Mutating a minibinder against a CHRD domain-containing protein

The target is a CHRD domain-containing protein from an unclassified Halalkaliarchaeum.

Target sequence: MVDRTYTSRRTALKLIGIGGGMLLGSGTATADHGGSHPGPTFFARLSDNPSIPGHDKVRSRGRGRVDLEGDSDGTELHFELHVANLEGGAFAAHIHGEGRADGPIWVTLYEGEPINDEKLTGTIRDDDVDKSVGTVRNLIWNELVEGNGVVNVHTKFESGGEIAGIVRPRPVGGWIAV

Starting binder: SLEFYIDDEEDPRDVLKRILKRIEEAGSKIAFIRFLEELEKMNAIYQYFVEKHPKVNKMFMKLYKRFLL

Predicted starting complex, target first:
Amino acid sequence: MVDRTYTSRRTALKLIGIGGGMLLGSGTATADHGGSHPGPTFFARLSDNPSIPGHDKVRSRGRGRVDLEGDSDGTELHFELHVANLEGGAFAAHIHGEGRADGPIWVTLYEGEPINDEKLTGTIRDDDVDKSVGTVRNLIWNELVEGNGVVNVHTKFESGGEIAGIVRPRPVGGWIAV
Amino acid sequence: SLEFYIDDEEDPRDVLKRILKRIEEAGSKIAFIRFLEELEKMNAIYQYFVEKHPKVNKMFMKLYKRFLL
Repeated sequence: MVDRTYTSRRTALKLIGIGGGMLLGSGTATADHGGSHPGPTFFARLSDNPSIPGHDKVRSRGRGRVDLEGDSDGTELHFELHVANLEGGAFAAHIHGEGRADGPIWVTLYEGEPINDEKLTGTIRDDDVDKSVGTVRNLIWNELVEGNGVVNVHTKFESGGEIAGIVRPRPVGGWIAV
Repeated sequence: SLEFYIDDEEDPRDVLKRILKRIEEAGSKIAFIRFLEELEKMNAIYQYFVEKHPKVNKMFMKLYKRFLL
């Protein structure tokens, strides 16, 4: 019981002390353990969704998903890209900016020989982020968190993008209890 | 315990508002403590909105003052 109260006060104090919160318990108001907390995570469900800005009207049975996981410090963003049942093989996949599938390319997730029905993984570092955004930290906390990233998968069937999805914060999903 | 079904595409700000409102209505310190424990497991973006989003932060601060001060 005391441990739960202490832990909960520590968490609450961090949240109210934005950018440098103090710890309540035991007078340890100095520890910044941003690295010890789960990093930010995002996902994008990829389809021929015509509601996505800049996404051409394309009929495709292709589906996909991108999962993104940032480290606690926001210096790297790890990704997993799944594509399946594409009409054409994917020769490129990007995170586009400005909330549009045809927006500026902020990150290249894949470029190369066409792939289909595959899973890819990789790591995005500052050098992988477009100069207009500059860093992974800025990408995460100023852009992705606000819904400004759109994944677009380019295929020979539709070079302007066959499937796309808005990058969203990963939900808890399902049932939780408090 | 208070139970919530959360849609996998639901806006985190709306999720947080729903949870905080239910905790306030219940007046449950235990639920508030458990909420803080869940936040540590959640995507850091939820913590970001508790810190940065004015309405969510206001709701959070009300409960913090009620239960932990």

All structures and binding outcomes here are computed predictions, not measurements.

1. Does Glu3Lys/Ala44Pro damage binding? Glu3, on the binder's strand, touches target Trp175; Ala44, in binder helix 3, meets target Gly39, Pro40 and Trp141. Result: It doesn't; predicted binding improves, and this variant becomes the baseline. Both positions keep their partners, and Pro44 adds target Pro38. Proline may steady the start of the helix, though neither mutation can be credited alone.

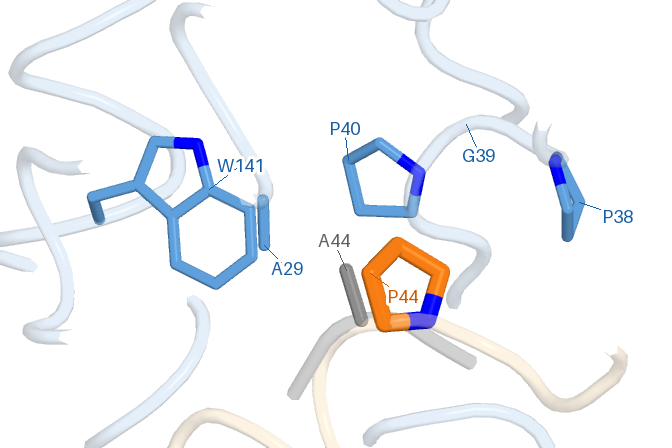
Ala44Pro, with the old side chain gray, the new one orange, and target residues including Pro38, Pro40 and Trp141 blue. Each close-up shows one of several predicted models, with close polar atoms joined by dashes; the text follows the consensus of the predictions, so the two can differ.

2. Does Pro12Val bind better or worse than the baseline? Pro12, in binder helix 1, rests against target Pro169. Result: Better; modelled binding improves, and the mutation is kept. Valine touches the same residue, so the contacts leave the gain unexplained.

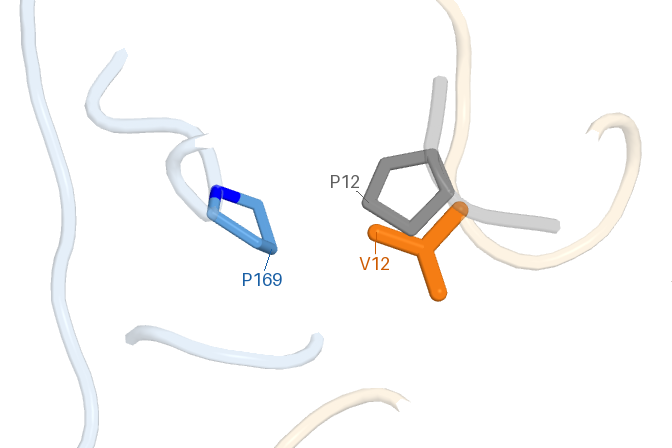
Pro12Val beside target Pro169.

3. What happens when the binder carries Ile45Asn? Ile45, in helix 3, nestles among target Pro40, Phe42, Trp141, Val145 and Pro169. Result: Predicted binding deteriorates sharply, so the baseline stands. Asparagine keeps Pro169 and hydrogen-bonds to the backbone of target Thr41, while the binder shifts. A polar amide is probably a poor fit for this greasy patch.

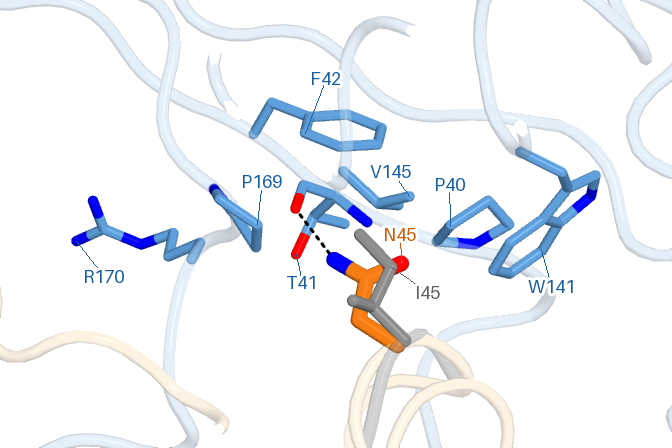
Ile45Asn among target Pro40, Thr41, Phe42, Trp141, Val145 and Pro169.

4. Does Ile6Leu/Leu36Arg harm binding? Ile6, in a binder loop, touches target Ile176 and shares a backbone hydrogen bond with Gly174. Leu36, in binder helix 2, lies against target Ser8 and Ala12. Result: It does; predicted binding suffers, and neither mutation is kept. The binder shifts, Leu6 moves to target Pro171 and Val172, and Arg36 only grazes target Gly21 and Met22. Disturbed strand pairing, a charge replacing a nonpolar contact, or both could be responsible.

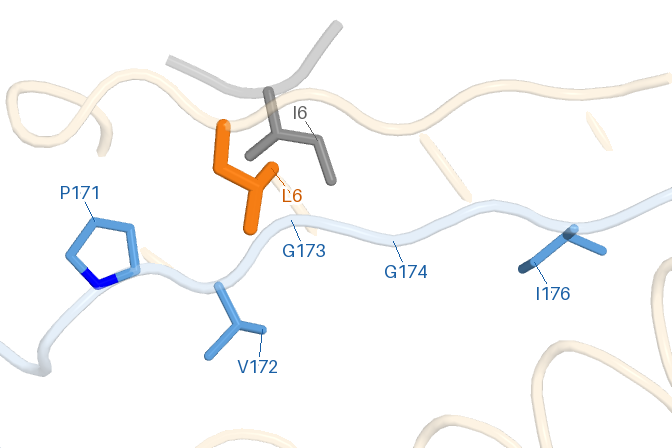
Ile6Leu with target Pro171, Val172, Gly174 and Ile176.

5. Would Glu9Gln/Glu40Gly be a better or worse binder to order? Glu9, in a binder loop, touches target Phe43 and forms a salt bridge with Arg45. Glu40, in binder helix 2, hydrogen-bonds to target Thr11. Result: Worse; computed binding drops, and both glutamates stay. Gln9 merely brushes target Arg45 and Arg168, and Gly40 has no lasting partner. The lost polar interactions may matter, as may glycine's tendency to loosen helices.

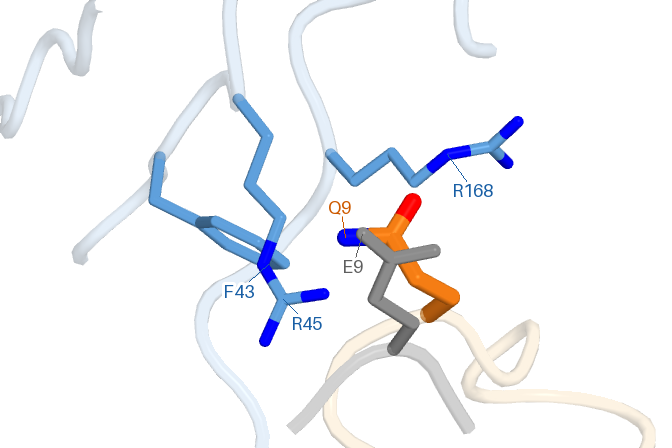
Glu9Gln near target Phe43, Arg45 and Arg168.

6. What does Leu2Ser do to binding? Leu2, on the binder's strand, leans on target Val178 and pairs with its backbone. Result: Predicted binding stays about level, and the baseline is unchanged. Serine keeps the backbone hydrogen bond, and binder Phe4 gains contact with Val178 as binder Ile23 and Ala31 lose it. The backbone seems to matter more than the side chain here.

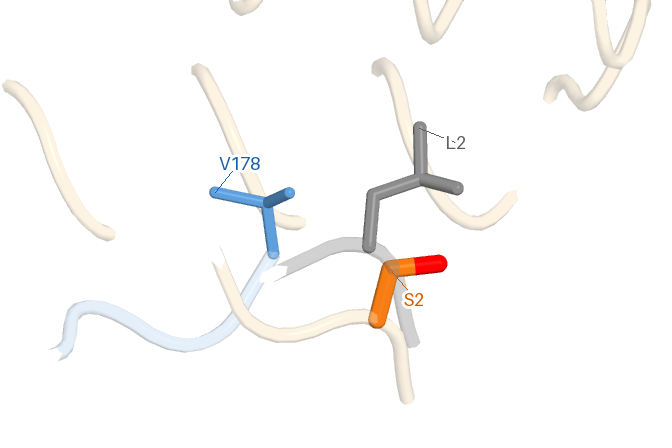
Leu2Ser beside target Val178.

7. Does Glu51Lys damage binding? Glu51, in binder helix 3, skims target Leu15, Gly21 and Leu24. Result: It doesn't; predicted binding improves, and Lys51 joins the baseline. Lysine also only brushes Leu15 and Leu24, so direct contacts do not explain why reversing the charge helps.

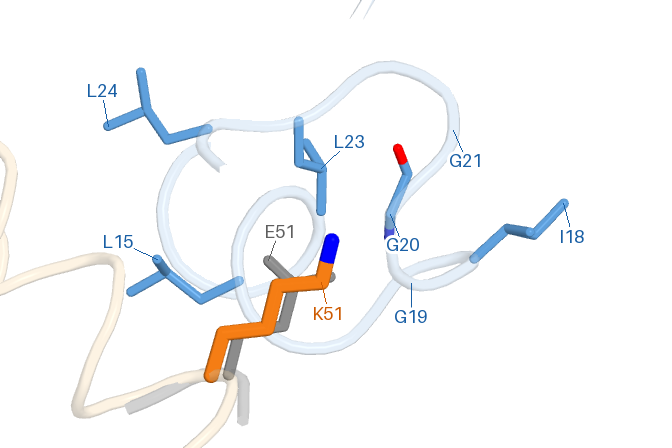
Glu51Lys near target Leu15, Gly21 and Leu24.

8. Does Pro54Leu bind better or worse than the baseline? Pro54, in binder helix 4, makes no consistent contact with the target. Result: Much worse; modelled binding falls steeply, and proline stays. Leucine grazes target Ile16, and the binder's strand slips, pairing binder Leu2 with target Ile176 instead of Val178. Proline may help hold the binder in the shape that docks.

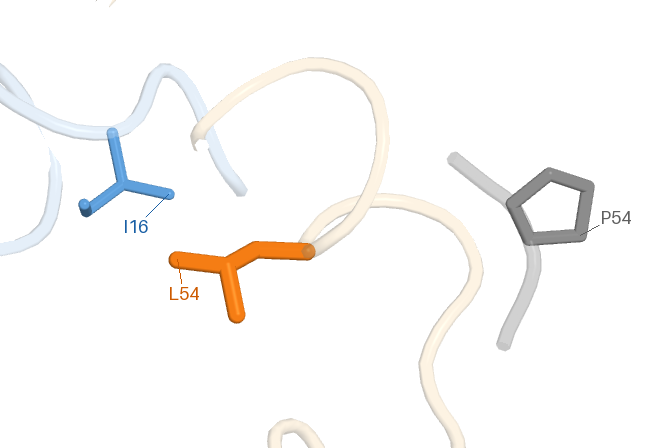
Pro54Leu near target Ile16, with the old binder overlaid on the new pose.

9. What happens with Val12Pro, which restores the starting residue? In the current baseline, binder Val12 touches both target Pro169 and Pro171. Result: Predicted binding deteriorates sharply, so valine remains. Proline reaches only Pro169, and binder Asn43 loses contact with target Pro40. The direction agrees with variant 2 and suggests valine fits this target loop better, though such small changes hardly explain so large a drop.

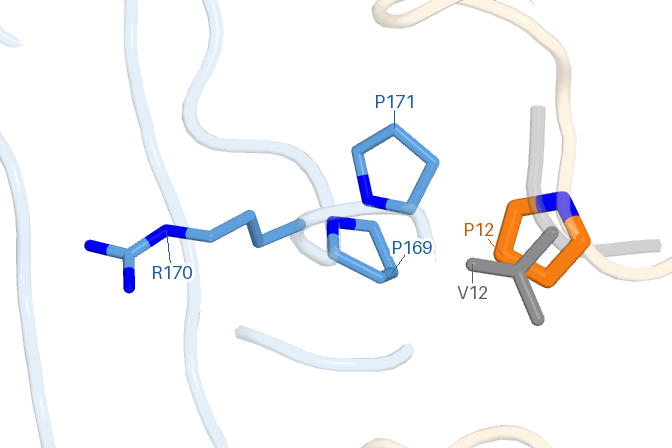
Val12Pro beside target Pro169, Arg170 and Pro171.

10. Does Val50Asp hurt binding? Val50, in binder helix 3, sits against target Leu15. Result: It does; computed binding suffers badly, and the variant is dropped. Aspartate leaves Leu15 and scarcely reaches target Gly17, while contacts rearrange elsewhere. The likely cost is placing a carboxylate, which prefers water, beside a hydrophobic side chain.

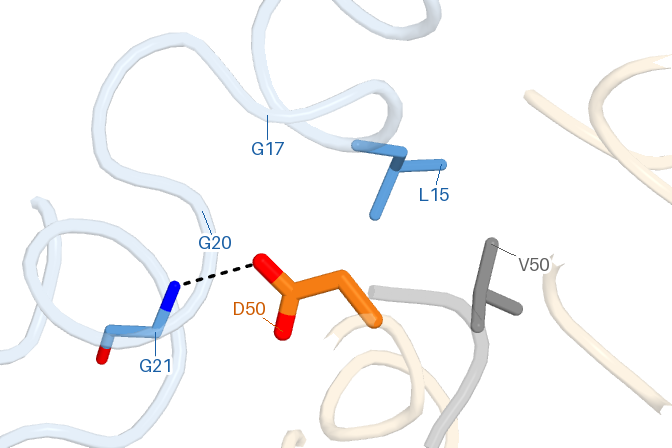
Val50Asp near target Leu15 and Gly17, with the old binder overlaid on the new pose.

11. Would Ile6His be a better or worse binder to order? Binder Ile6 touches target Gly173 and Ile176 and pairs with the Gly174 backbone. Result: Far worse; predicted binding plunges, and isoleucine stays. Histidine moves to target Pro171 and Val172, as leucine did in variant 4, and binder Leu2 and Phe4 lose their backbone hydrogen bonds to the target. Isoleucine, branched close to the backbone, probably favors the extended shape that pairing needs.

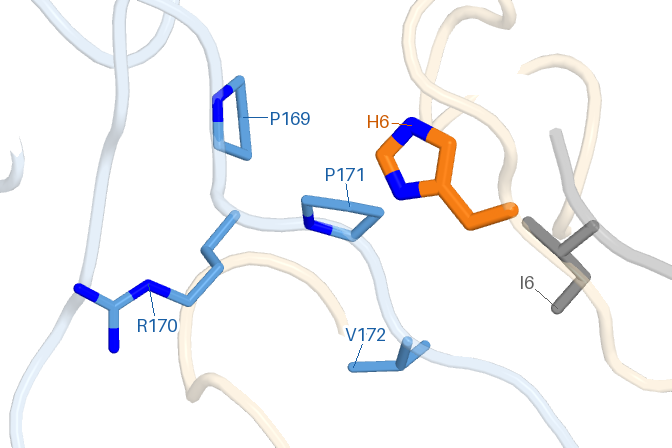
Ile6His near target Pro171 and Val172, with the old binder overlaid on the new pose.

12. What happens when the binder carries Pro44Glu? Pro44 lies against target Pro38, Gly39, Pro40 and Trp141. Result: Modelled binding deteriorates greatly, and the baseline holds. Glutamate touches target Leu24 and Trp141 but gives up the snug fit against the loop, and binder Asn43 loses its hydrogen bond to the target Thr41 backbone. A flexible, charged side chain seems ill suited to this largely nonpolar surface.

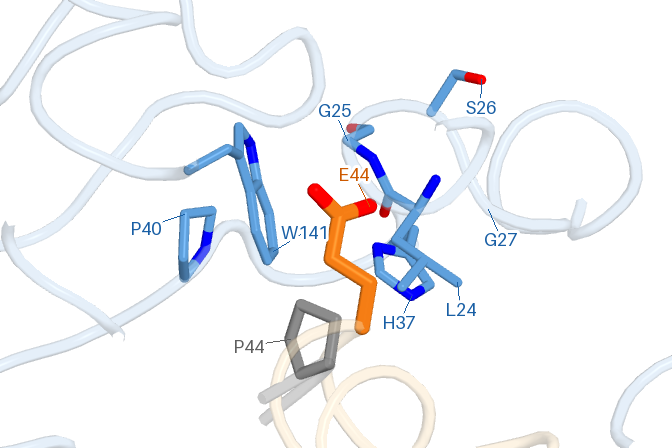
Pro44Glu with target Leu24, Pro40 and Trp141.

13. Does Asp8Glu damage binding? Asp8, in a binder loop, lightly brushes target Phe43, Pro171 and Gly173. Result: It does; predicted binding suffers, so aspartate stays. The longer glutamate forms a salt bridge with target Arg45, but binder Pro44 loses contact with target Trp141. The new charge pair may be worth less than the lost packing.

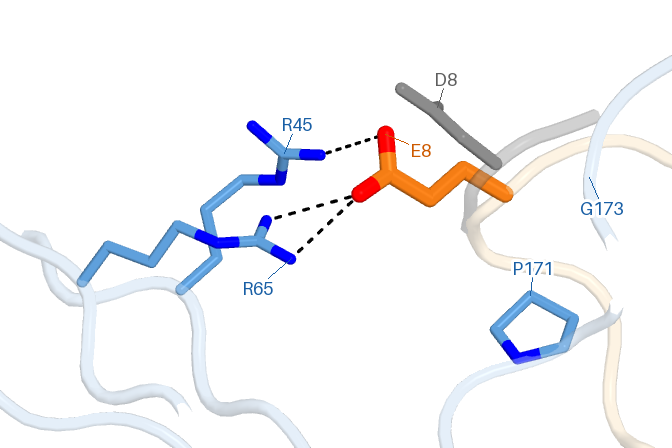
Asp8Glu near target Arg45, Arg65, Pro171 and Gly173.

14. Does Val50Ile bind better or worse than the baseline? Binder Val50 rests on target Leu15. Result: Better; computed binding improves, and the mutation is carried forward. Isoleucine keeps that contact, binder Lys51 settles onto Leu15 too, and binder Phe49 reaches target Val145, although binder Tyr46 lets go of target Val172. A little more hydrophobic bulk probably seats helix 3 more snugly.

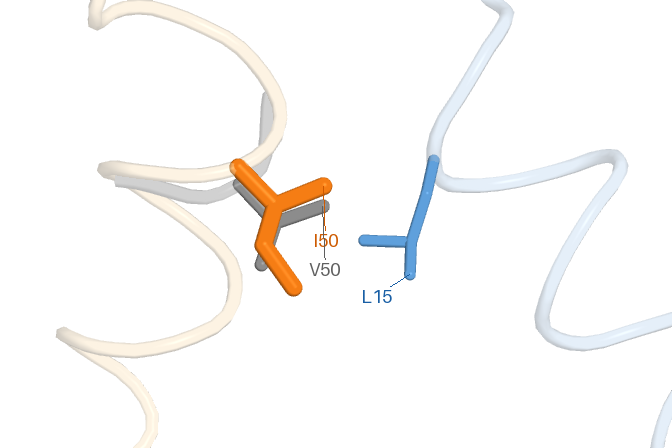
Val50Ile beside target Leu15.

15. What does Pro44Val do to binding? Binder Pro44 still spans target Pro38 to Pro40 and touches Trp141. Result: Predicted binding weakens severely, and proline is retained. Valine keeps only Pro40 and Trp141, and new salt bridges elsewhere do not compensate. Together with variant 12, this suggests that proline's compact, rigid ring matters beyond simply being nonpolar.

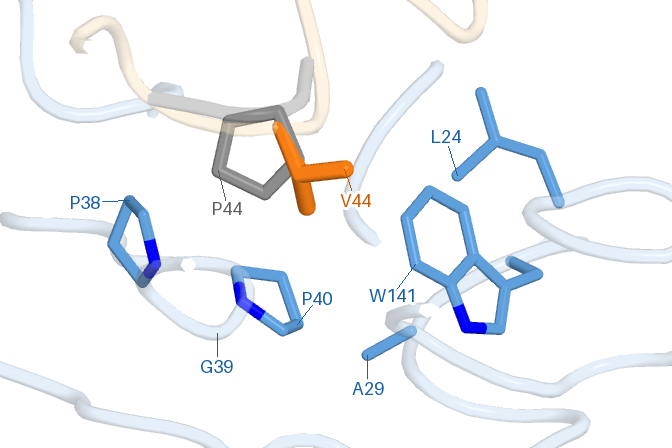
Pro44Val with target Pro38, Gly39, Pro40 and Trp141.

16. Does Glu37Trp harm binding? Glu37, in binder helix 2, forms a salt bridge with target Arg4. Result: It does; modelled binding suffers heavily, and the variant is set aside. Tryptophan lies against target Thr7 instead, and binder Phe49 loses target Val145. Aromatic bulk apparently cannot replace the negative charge facing Arg4.

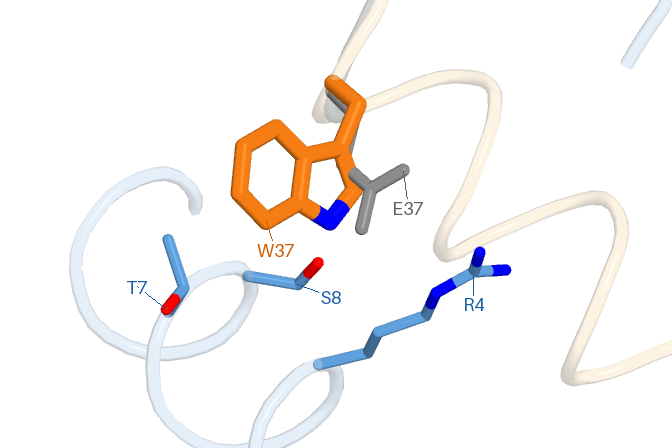
Glu37Trp near target Arg4, Thr7 and Ser8.

The best design is variant 14, which carries Glu3Lys/Pro12Val/Ala44Pro/Val50Ile/Glu51Lys. It has a confidently modelled interface and is predicted to bind far better than the starting binder.

Final binder: SLKFYIDDEEDVRDVLKRILKRIEEAGSKIAFIRFLEELEKMNPIYQYFIKKHPKVNKMFMKLYKRFLL

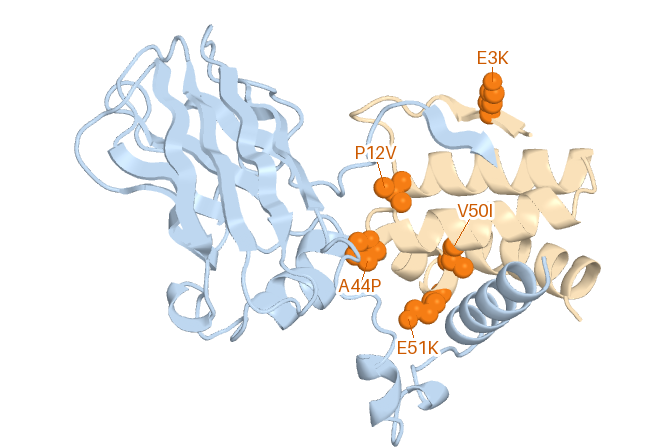
The final complex, with the target pale blue, the binder pale orange and the mutated side chains as orange spheres.

For this target, the predictions favor a binder whose strand pairs with the target's last strand, through the backbones of binder residues 2 and 4, followed by isoleucine at 6. They also favor well-fitted nonpolar side chains: binder Pro44 and Ile45 around target Pro40 and Trp141, binder Ile50 on target Leu15, and binder Val12 by target Pro171.

Charge is favored in particular places on the binder: Glu37 facing target Arg4, lysine over glutamate at 51, and possibly Glu9 and Glu40, which are only tested together. The predictions argue against polar or charged replacements at 44, 45 and 50, and against assuming that a new salt bridge is a gain. They also favor leaving binder Pro54 in place, even though it has no lasting contact with the target.